# Fitting a nanobody to a transglutaminase-like protein

A surface that mixes greasy side chains with charges and exposed backbone poses a chemical problem: a binder must cover the nonpolar parts while compensating the polar groups for the water it displaces. The site here, formed by helices and loops of a transglutaminase-like superfamily protein from Eubacteriales, presented that mixture.

Target sequence: MMPDPWPERPDLDDYLRHDDIIDYDDPLIEEAVEQITDGLKDNISKAQAIYEFVRDQIFHSFQINATSITIKASEVLEKGHGTCYAQAHLLAALMRAAGIPCGLCYQIRKDQDDSDGKRLIVHGFNAVYIEEIGKWIRLDASRSIEEYNPSFDFEREASELEVDTQAGEHDDPVVYINPSKTIIKTLRKYDNIEDLKKNMPDKY

Starting nanobody: QLQLVESGGGLVQAGGSMRLSCAASRNVETGEVGWHRQAPGKQRELVAKIYVLDISYADSVKGRFTISRDNTKNTVYLQMNSLKVEDTAVYYCAAIQFIFNKEYWGQGTQVTVSS

Computed backbone of the complex, before any changes:
């Protein structure tokens, strides 16, 4: 059982800000939020729709052998792909644009694509504050879900984030306001996804 | 926004080959890109499409036409072999950005197959 998410700051307004990475003042992000949340009235249904949009419509950059590394939210949306970090940037931008506080979360996980078999890398994802529930809920839009799931359940989605501490994996319960500068530096360092894949960050 | 420019059309004899190109003004590797054609007096029909890894063809061109994509050049190709007179049409490149369900069309390129 993972601990409850722990916001870095208590003020929810800090988790509604835009910046040059979570750039939800971009017209593309604004248009997307309007379309995704059209006709939805509560934050549960808005958060569900936004989460499902990123999960289902944004490809993982490695899976498609993408020709670029995306970083900021508008770029992820425009190009339709991103790593787990970039997808977390997009999810935060869409949630914040919809008025739903959303932060960045990180874990140390086994690298499933590691040629050496044992490497630990940083995994990035999100937490959202759902007003109607009164708490932070963790969401990971970047994970492939290969089984049919006939209903959406925030608690079920969160349960897939459990770590194996015996394998050296580690959970960080903090909900960060801003993307890790270390992660951003890594994403900017490489020119192509093949080099990034070989050099995934092990700290944030 | 997204601009599509077709090239490679022209006149070819029946049984010949031709390659059409569709140059996109930006990356389309996560969108659906397809070739459509419209013969004189007929409705526009889908010929071939590619969506990430999925490819499909109209029955009338299966085994003769091949769609492919070079994502480093933002270009989608239609290789047309064993051409028939009934392949004569204006060929259009179209792209769909599923994020907003927006369709973009090129201006078309004429392919004429003579007997």

Every structure and binding outcome here was computed, and none was measured. Numbering runs sequentially along each chain rather than following an antibody scheme. All edits were in the binder's three recognition loops, CDR1, CDR2 and CDR3.

## Trial 1: N101R

Binder Asn101, in CDR3, had no lasting contact with the target. Replacing it with arginine left predicted binding about the same, and the edit was dropped. Despite its reach and charge, arginine found no steady partner either.

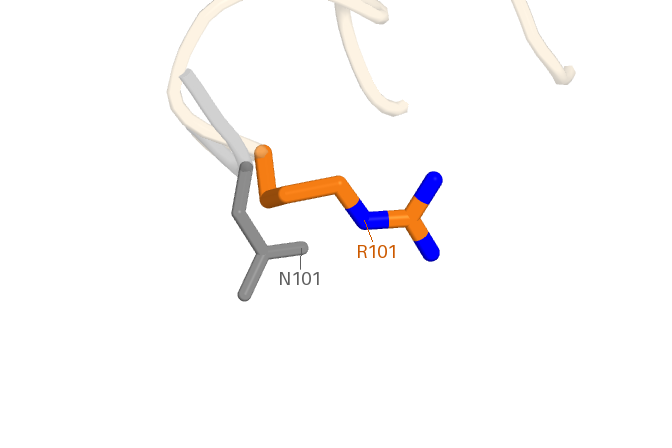
N101R is shown with the old side chain gray and the new one orange; target residues, blue in other close-ups, are too distant to appear. Dashes in these pictures mark polar contacts in a single prediction; the text counts only contacts that most of the models share.

## Trial 2: E29F, F100G

In CDR1, Glu29 lay against target Ala66 and hydrogen-bonded to both the backbone and side chain of target Thr67. In CDR3, Phe100 covered target Leu28, Glu31 and Ala32. The variant was a far poorer predicted binder and could not be placed reliably on the target. Losing either the hydrogen-bonding carboxylate or the ring's nonpolar surface could have been responsible.

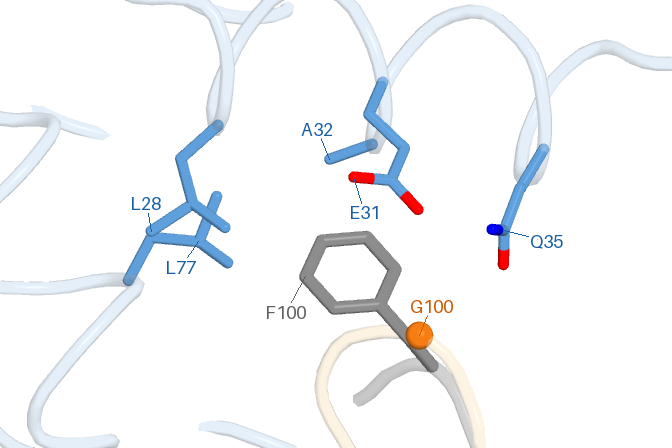
F100G is overlaid on the earlier pose, near target Leu28, Glu31 and Ala32.

## Trial 3: K102D

This edit reversed the charge of CDR3's Lys102, which formed a salt bridge with target Glu31. Predicted binding was essentially unchanged, so lysine stayed. The aspartate had no steady partner, suggesting that the bridge was worth little, as is common when water competes for both charges.

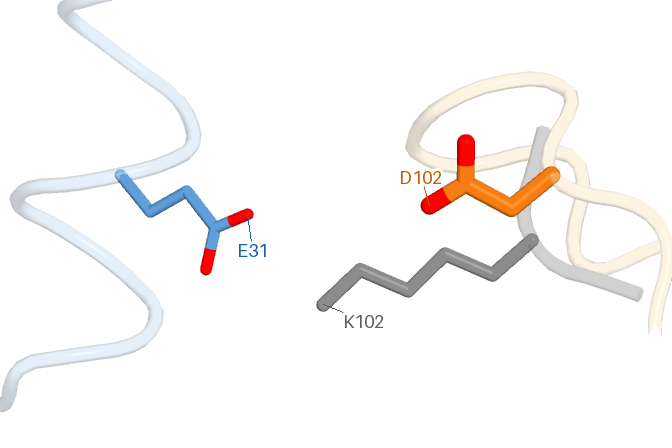
K102D is shown beside target Glu31.

## Trial 4: E29Q

Binder Glu29, the hydrogen-bond partner of target Thr67, became its neutral amide counterpart. This gave a poorer predicted binder with no dependable placement. Because glutamine is nearly the same size, the likely loss was chemical: a carboxylate offers two charged acceptor oxygens, whereas an amide offers one neutral oxygen.

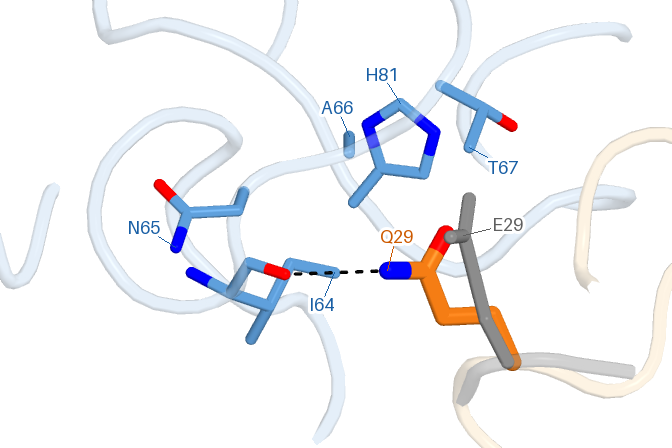
E29Q is shown near target Ala66, Thr67 and His81.

## Trial 5: E29R, V52I, F98W, I99V

Binder Glu29 held target Thr67, and Val52 in CDR2 touched target Phe59. In CDR3, Phe98 grazed target Gln57, while Ile99 met target Phe53 and Leu77. Changing all four produced a far poorer predicted binder whose position was uncertain. Arginine cannot accept hydrogen bonds as glutamate does, making E29R a suspect, though it was not isolated.

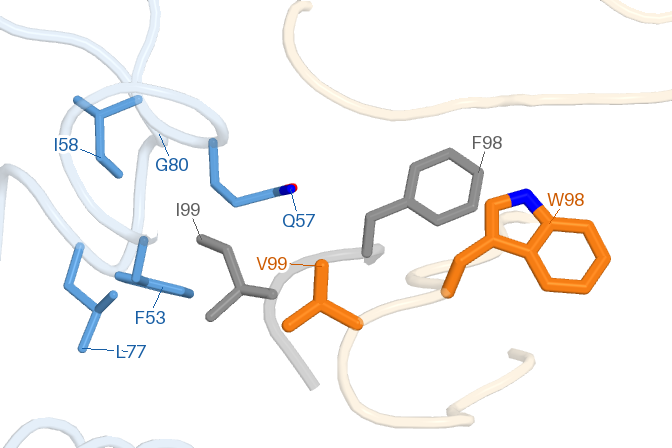
I99V and F98W are overlaid on the earlier pose, near target Phe53, Gln57 and Leu77.

## Trial 6: I99A, F100L

Two CDR3 side chains shrank: Ile99, which rested on target Phe53 and Leu77, and Phe100, which covered target Leu28, Glu31 and Ala32. The result was a better predicted binder, replacing the starting nanobody as the best design so far.

Ala99 only brushed the target, while Leu100 settled against target Leu77 and Glu78. Binder Arg26, Glu29 and Tyr51 gained close contact with target Glu78, Thr67 and Phe59, respectively. A slimmer CDR3 may have let the other loops sit closer, although neither edit could be credited alone.

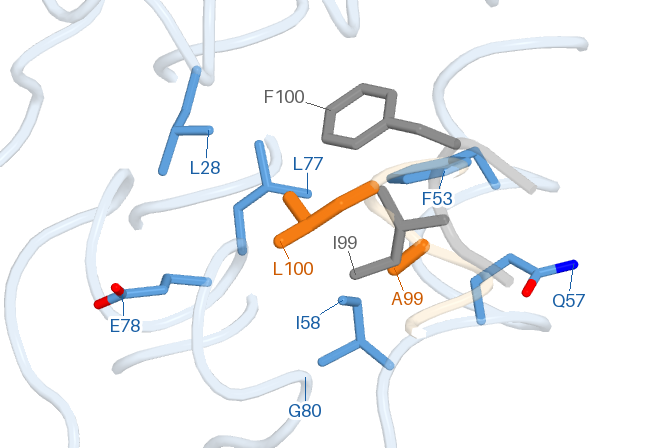
F100L and I99A are shown with target Phe53, Leu77 and Glu78.

## Trial 7: A99L

Binder Ala99 skimmed target Phe53, Gln57, Ile58 and Leu77. Enlarging it to leucine made a poorer predicted binder than the best design so far. Leu99 reached target Ala32 and Phe53, but binder Leu100 lost target Leu77, and binder Glu29 fitted less closely against target Thr67. The added bulk probably displaced its neighbours.

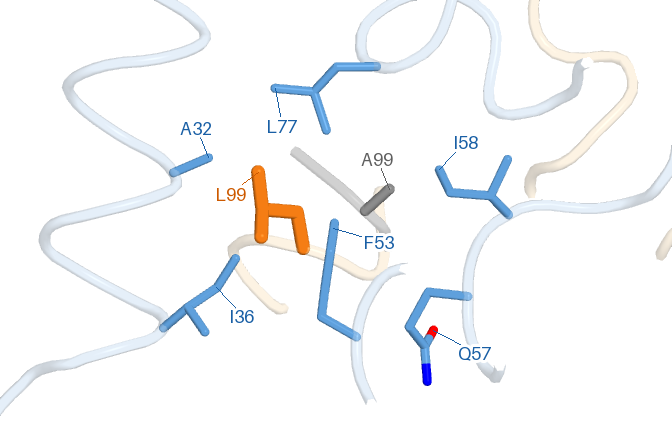
A99L is shown among target Ala32, Phe53 and Leu77.

## Trial 8: G31L

Gly31, in the binder's CDR1, had no persistent target contact. With leucine there, the design was a better predicted binder, and the edit was carried forward.

Leu31 had no steady partner either. Binder Ala99 gained contact with target Phe53, while binder Arg26 and Lys102 lost their target partners. These contacts did not explain the gain, though replacing flexible glycine may have steadied the loop.

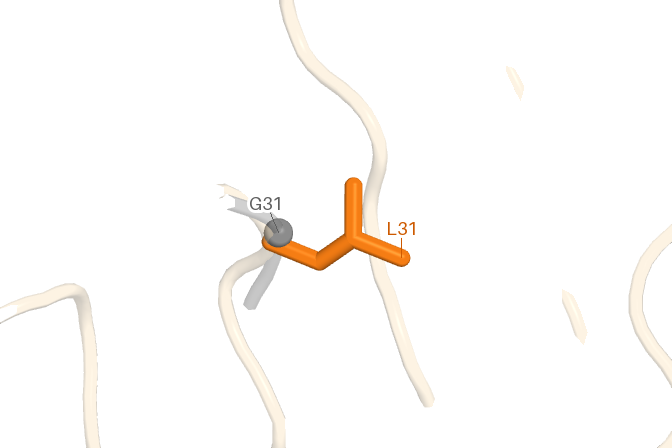
G31L is shown with no target residue near enough to draw.

## Trial 9: E29D, Q97P

Binder Glu29 now lay along target Ile64, Ala66 and Thr67, keeping its hydrogen bonds, while Gln97 in CDR3 bonded to the backbone of target Glu78. A far poorer predicted binder resulted, without a trustworthy pose. Aspartate keeps the charge but may have been too short. Proline, which cannot donate a hydrogen bond and restricts the backbone, could also have been responsible.

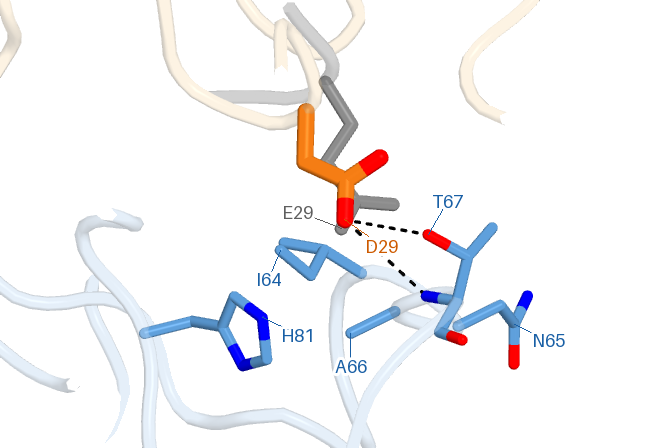
E29D is shown beside target Ile64, Ala66 and Thr67.

## Trial 10: E29R, T30I

Beside binder Glu29 and its bonds to target Thr67, binder Thr30 nestled against target Phe59, Gly80 and His81 and hydrogen-bonded to the backbone of target Lys79. Editing both made a far poorer predicted binder, and no reliable arrangement emerged. Removing the carboxylate and hydroxyl together probably dismantled CDR1's polar attachment.

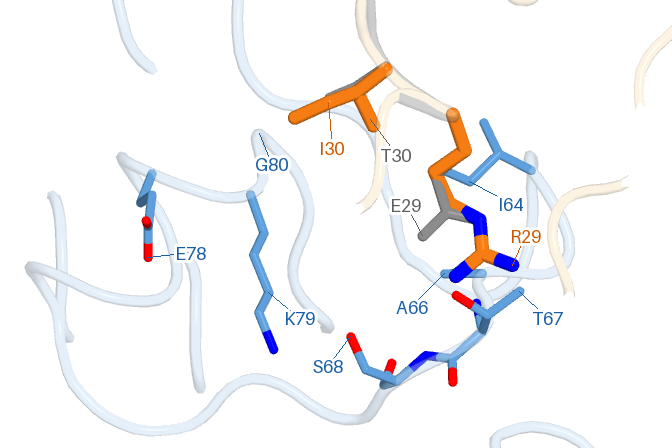
E29R and T30I are overlaid on the earlier pose, near target Thr67, Lys79 and Gly80.

## Trial 11: A99Y

Binder Ala99 touched target Phe53 in the best design so far. The tyrosine variant was a poorer predicted binder. Its ring reached target Ala32, Phe53 and Leu77, but binder Leu100 lost that same Leu77, and binder Gln97 lost its hydrogen bond to the target backbone. As with leucine, a larger residue seemed to gain contacts at its neighbours' expense.

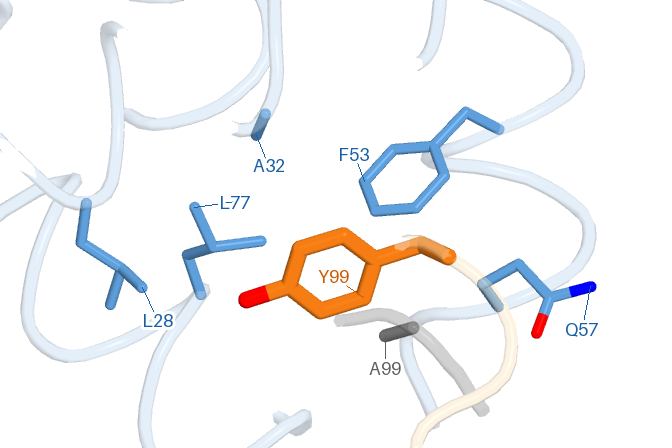
A99Y is shown among target Ala32, Phe53 and Leu77.

## Trial 12: E29D, Y51F, Q97L, L100G

Binder Glu29 and Gln97 hydrogen-bonded to target Thr67 and Glu78, respectively. Tyr51 in CDR2 leaned on target Phe59, and binder Leu100 on target Leu28 and Leu77. Together the edits yielded a far poorer predicted binder with an unresolved position. Their effects could not be separated, but every variant lacking Glu29 had now failed to dock convincingly.

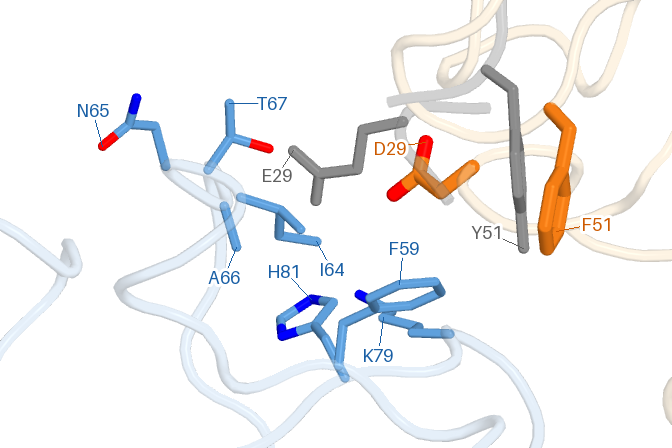
E29D and Y51F are shown with target Phe59, Ala66 and Thr67.

## Trial 13: R26Y

Arg26, in CDR1, made only glancing contact with target Glu78. Tyrosine left the design a poorer predicted binder. Its ring lay against that glutamate, but target Thr67 lost its hydrogen bond from binder Asn27 and its snug fit with binder Glu29. Disturbing CDR1, or removing a positive charge near an acid, may have outweighed the new contact.

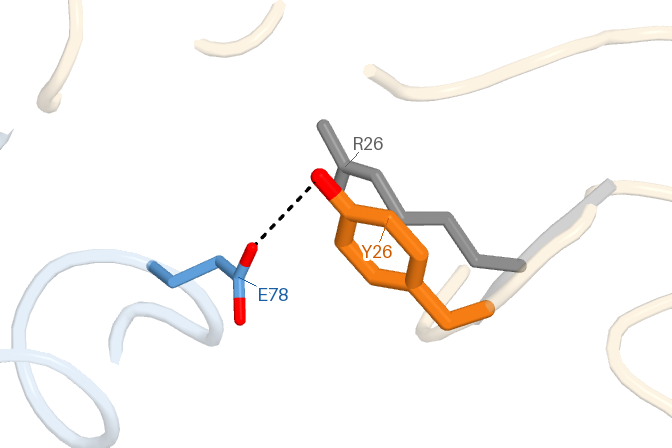
R26Y is shown beside target Glu78.

## Trial 14: N27S, Q97L, F98S, A99L

Binder Asn27 hydrogen-bonded to target Thr67, and binder Gln97 to the backbone of target Glu78. Further along CDR3, Phe98 grazed target Gln57 and Ala99 touched target Phe53. This combination was a poorer predicted binder.

Ser27 made a backbone hydrogen bond with target Glu78, Ser98 bonded to target Gln57, and Leu99 reached target Ala32, Ile36 and Phe53. However, Leu97 had no steady partner, and binder Leu100 again lost target Leu77. That pattern fitted crowding at position 99 without proving it.

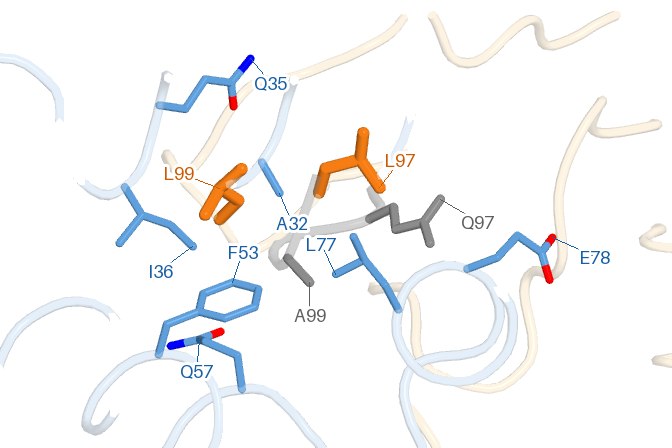
A99L and Q97L are shown with target Ala32, Ile36, Phe53 and Glu78.

## Trial 15: V28I, L31F, F98Y, L100F

Val28 and Leu31 in CDR1 lacked steady target contacts. In CDR3, Phe98 brushed target Gln57, and Leu100 met target Leu28 and Leu77. Enlarging all four gave a poorer predicted binder. The edited positions kept the same contacts, which therefore offered no explanation. Binder Glu29 and Thr30 lost close contact with target Thr67 and His81, respectively, hinting at a shift in CDR1.

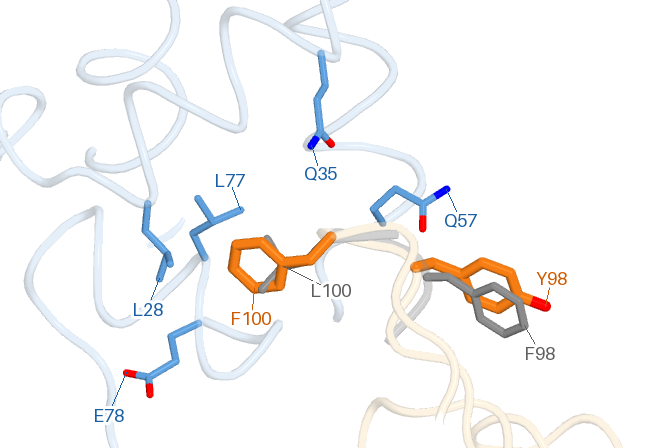
L100F and F98Y are shown near target Leu28, Gln57 and Leu77.

## Trial 16: N27D, Y51R, Q97R, L100W

Binder Asn27 and Gln97 hydrogen-bonded to target Thr67 and the Glu78 backbone, respectively. Binder Tyr51 rested on target Phe59, and binder Leu100 on target Leu28 and Leu77. The variant was a better predicted binder, and all four edits were kept.

Asp27 formed a salt bridge with target Lys79. Arg51 retained contact with target Phe59 and added a hydrogen bond to target Gln57. Arg97 lay along target Glu78 and Lys79, bonding to both backbones. Trp100 spread across target Glu31, Ala32, Gln35, Ile36 and Phe53. Meanwhile, binder Phe98 settled onto target Phe53, Gln57 and Ile58 as binder Ala99 lost its contact.

Arginine probably suited these spots because its long stem can cover a surface while its tip donates hydrogen bonds, and tryptophan offered the helices a broad face. No single edit's share was established.

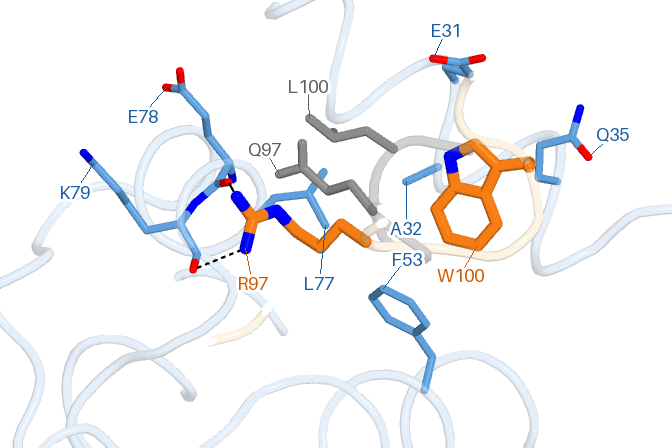
L100W and Q97R are shown near target Ala32, Phe53, Glu78 and Lys79, with the old binder overlaid on the new pose.

## What this target wants from a binder

Trial 16 gave the best design overall, a far better predicted binder than the start, although confidence in its modelled interface was only moderate. Its net changes were N27D, G31L, Y51R, Q97R, I99A and F100W.

Final nanobody: QLQLVESGGGLVQAGGSMRLSCAASRDVETLEVGWHRQAPGKQRELVAKIRVLDISYADSVKGRFTISRDNTKNTVYLQMNSLKVEDTAVYYCAAIRFAWNKEYWGQGTQVTVSS

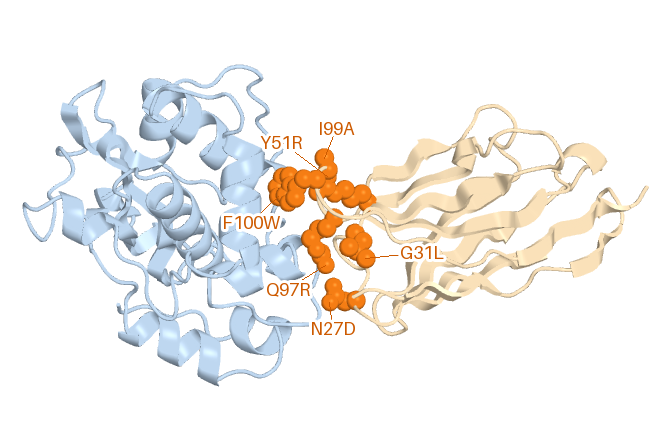
The final complex is shown with the target pale blue, the binder pale orange and the side chains that differ from the start as orange spheres.

In CDR1, the predictions favored glutamate at 29, apparently for its charge and reach toward target Thr67. They also supported threonine at 30 against the target backbone, though it was never edited alone. Binder Arg26 and Asp27 ended in salt bridges with target Glu78 and Lys79, and leucine was preferred to glycine at 31 despite having no steady contact.

In CDR2, Arg51 and Val52 covered target Phe59. In CDR3, the favored combination was a long hydrogen-bond donor at 97, an aromatic ring at 98, a small residue at 99 and a broad aromatic at 100, with much of that evidence coming from grouped edits. The edits at 101 and 102 mattered little.

The predictions argued against replacing binder Glu29, even conservatively, enlarging Ala99, or exchanging Arg26 for tyrosine. Glycine at 100 appeared only alongside Glu29 edits, so its own cost remained unknown. New contacts tended not to help when they loosened CDR1's hold on the target's loops.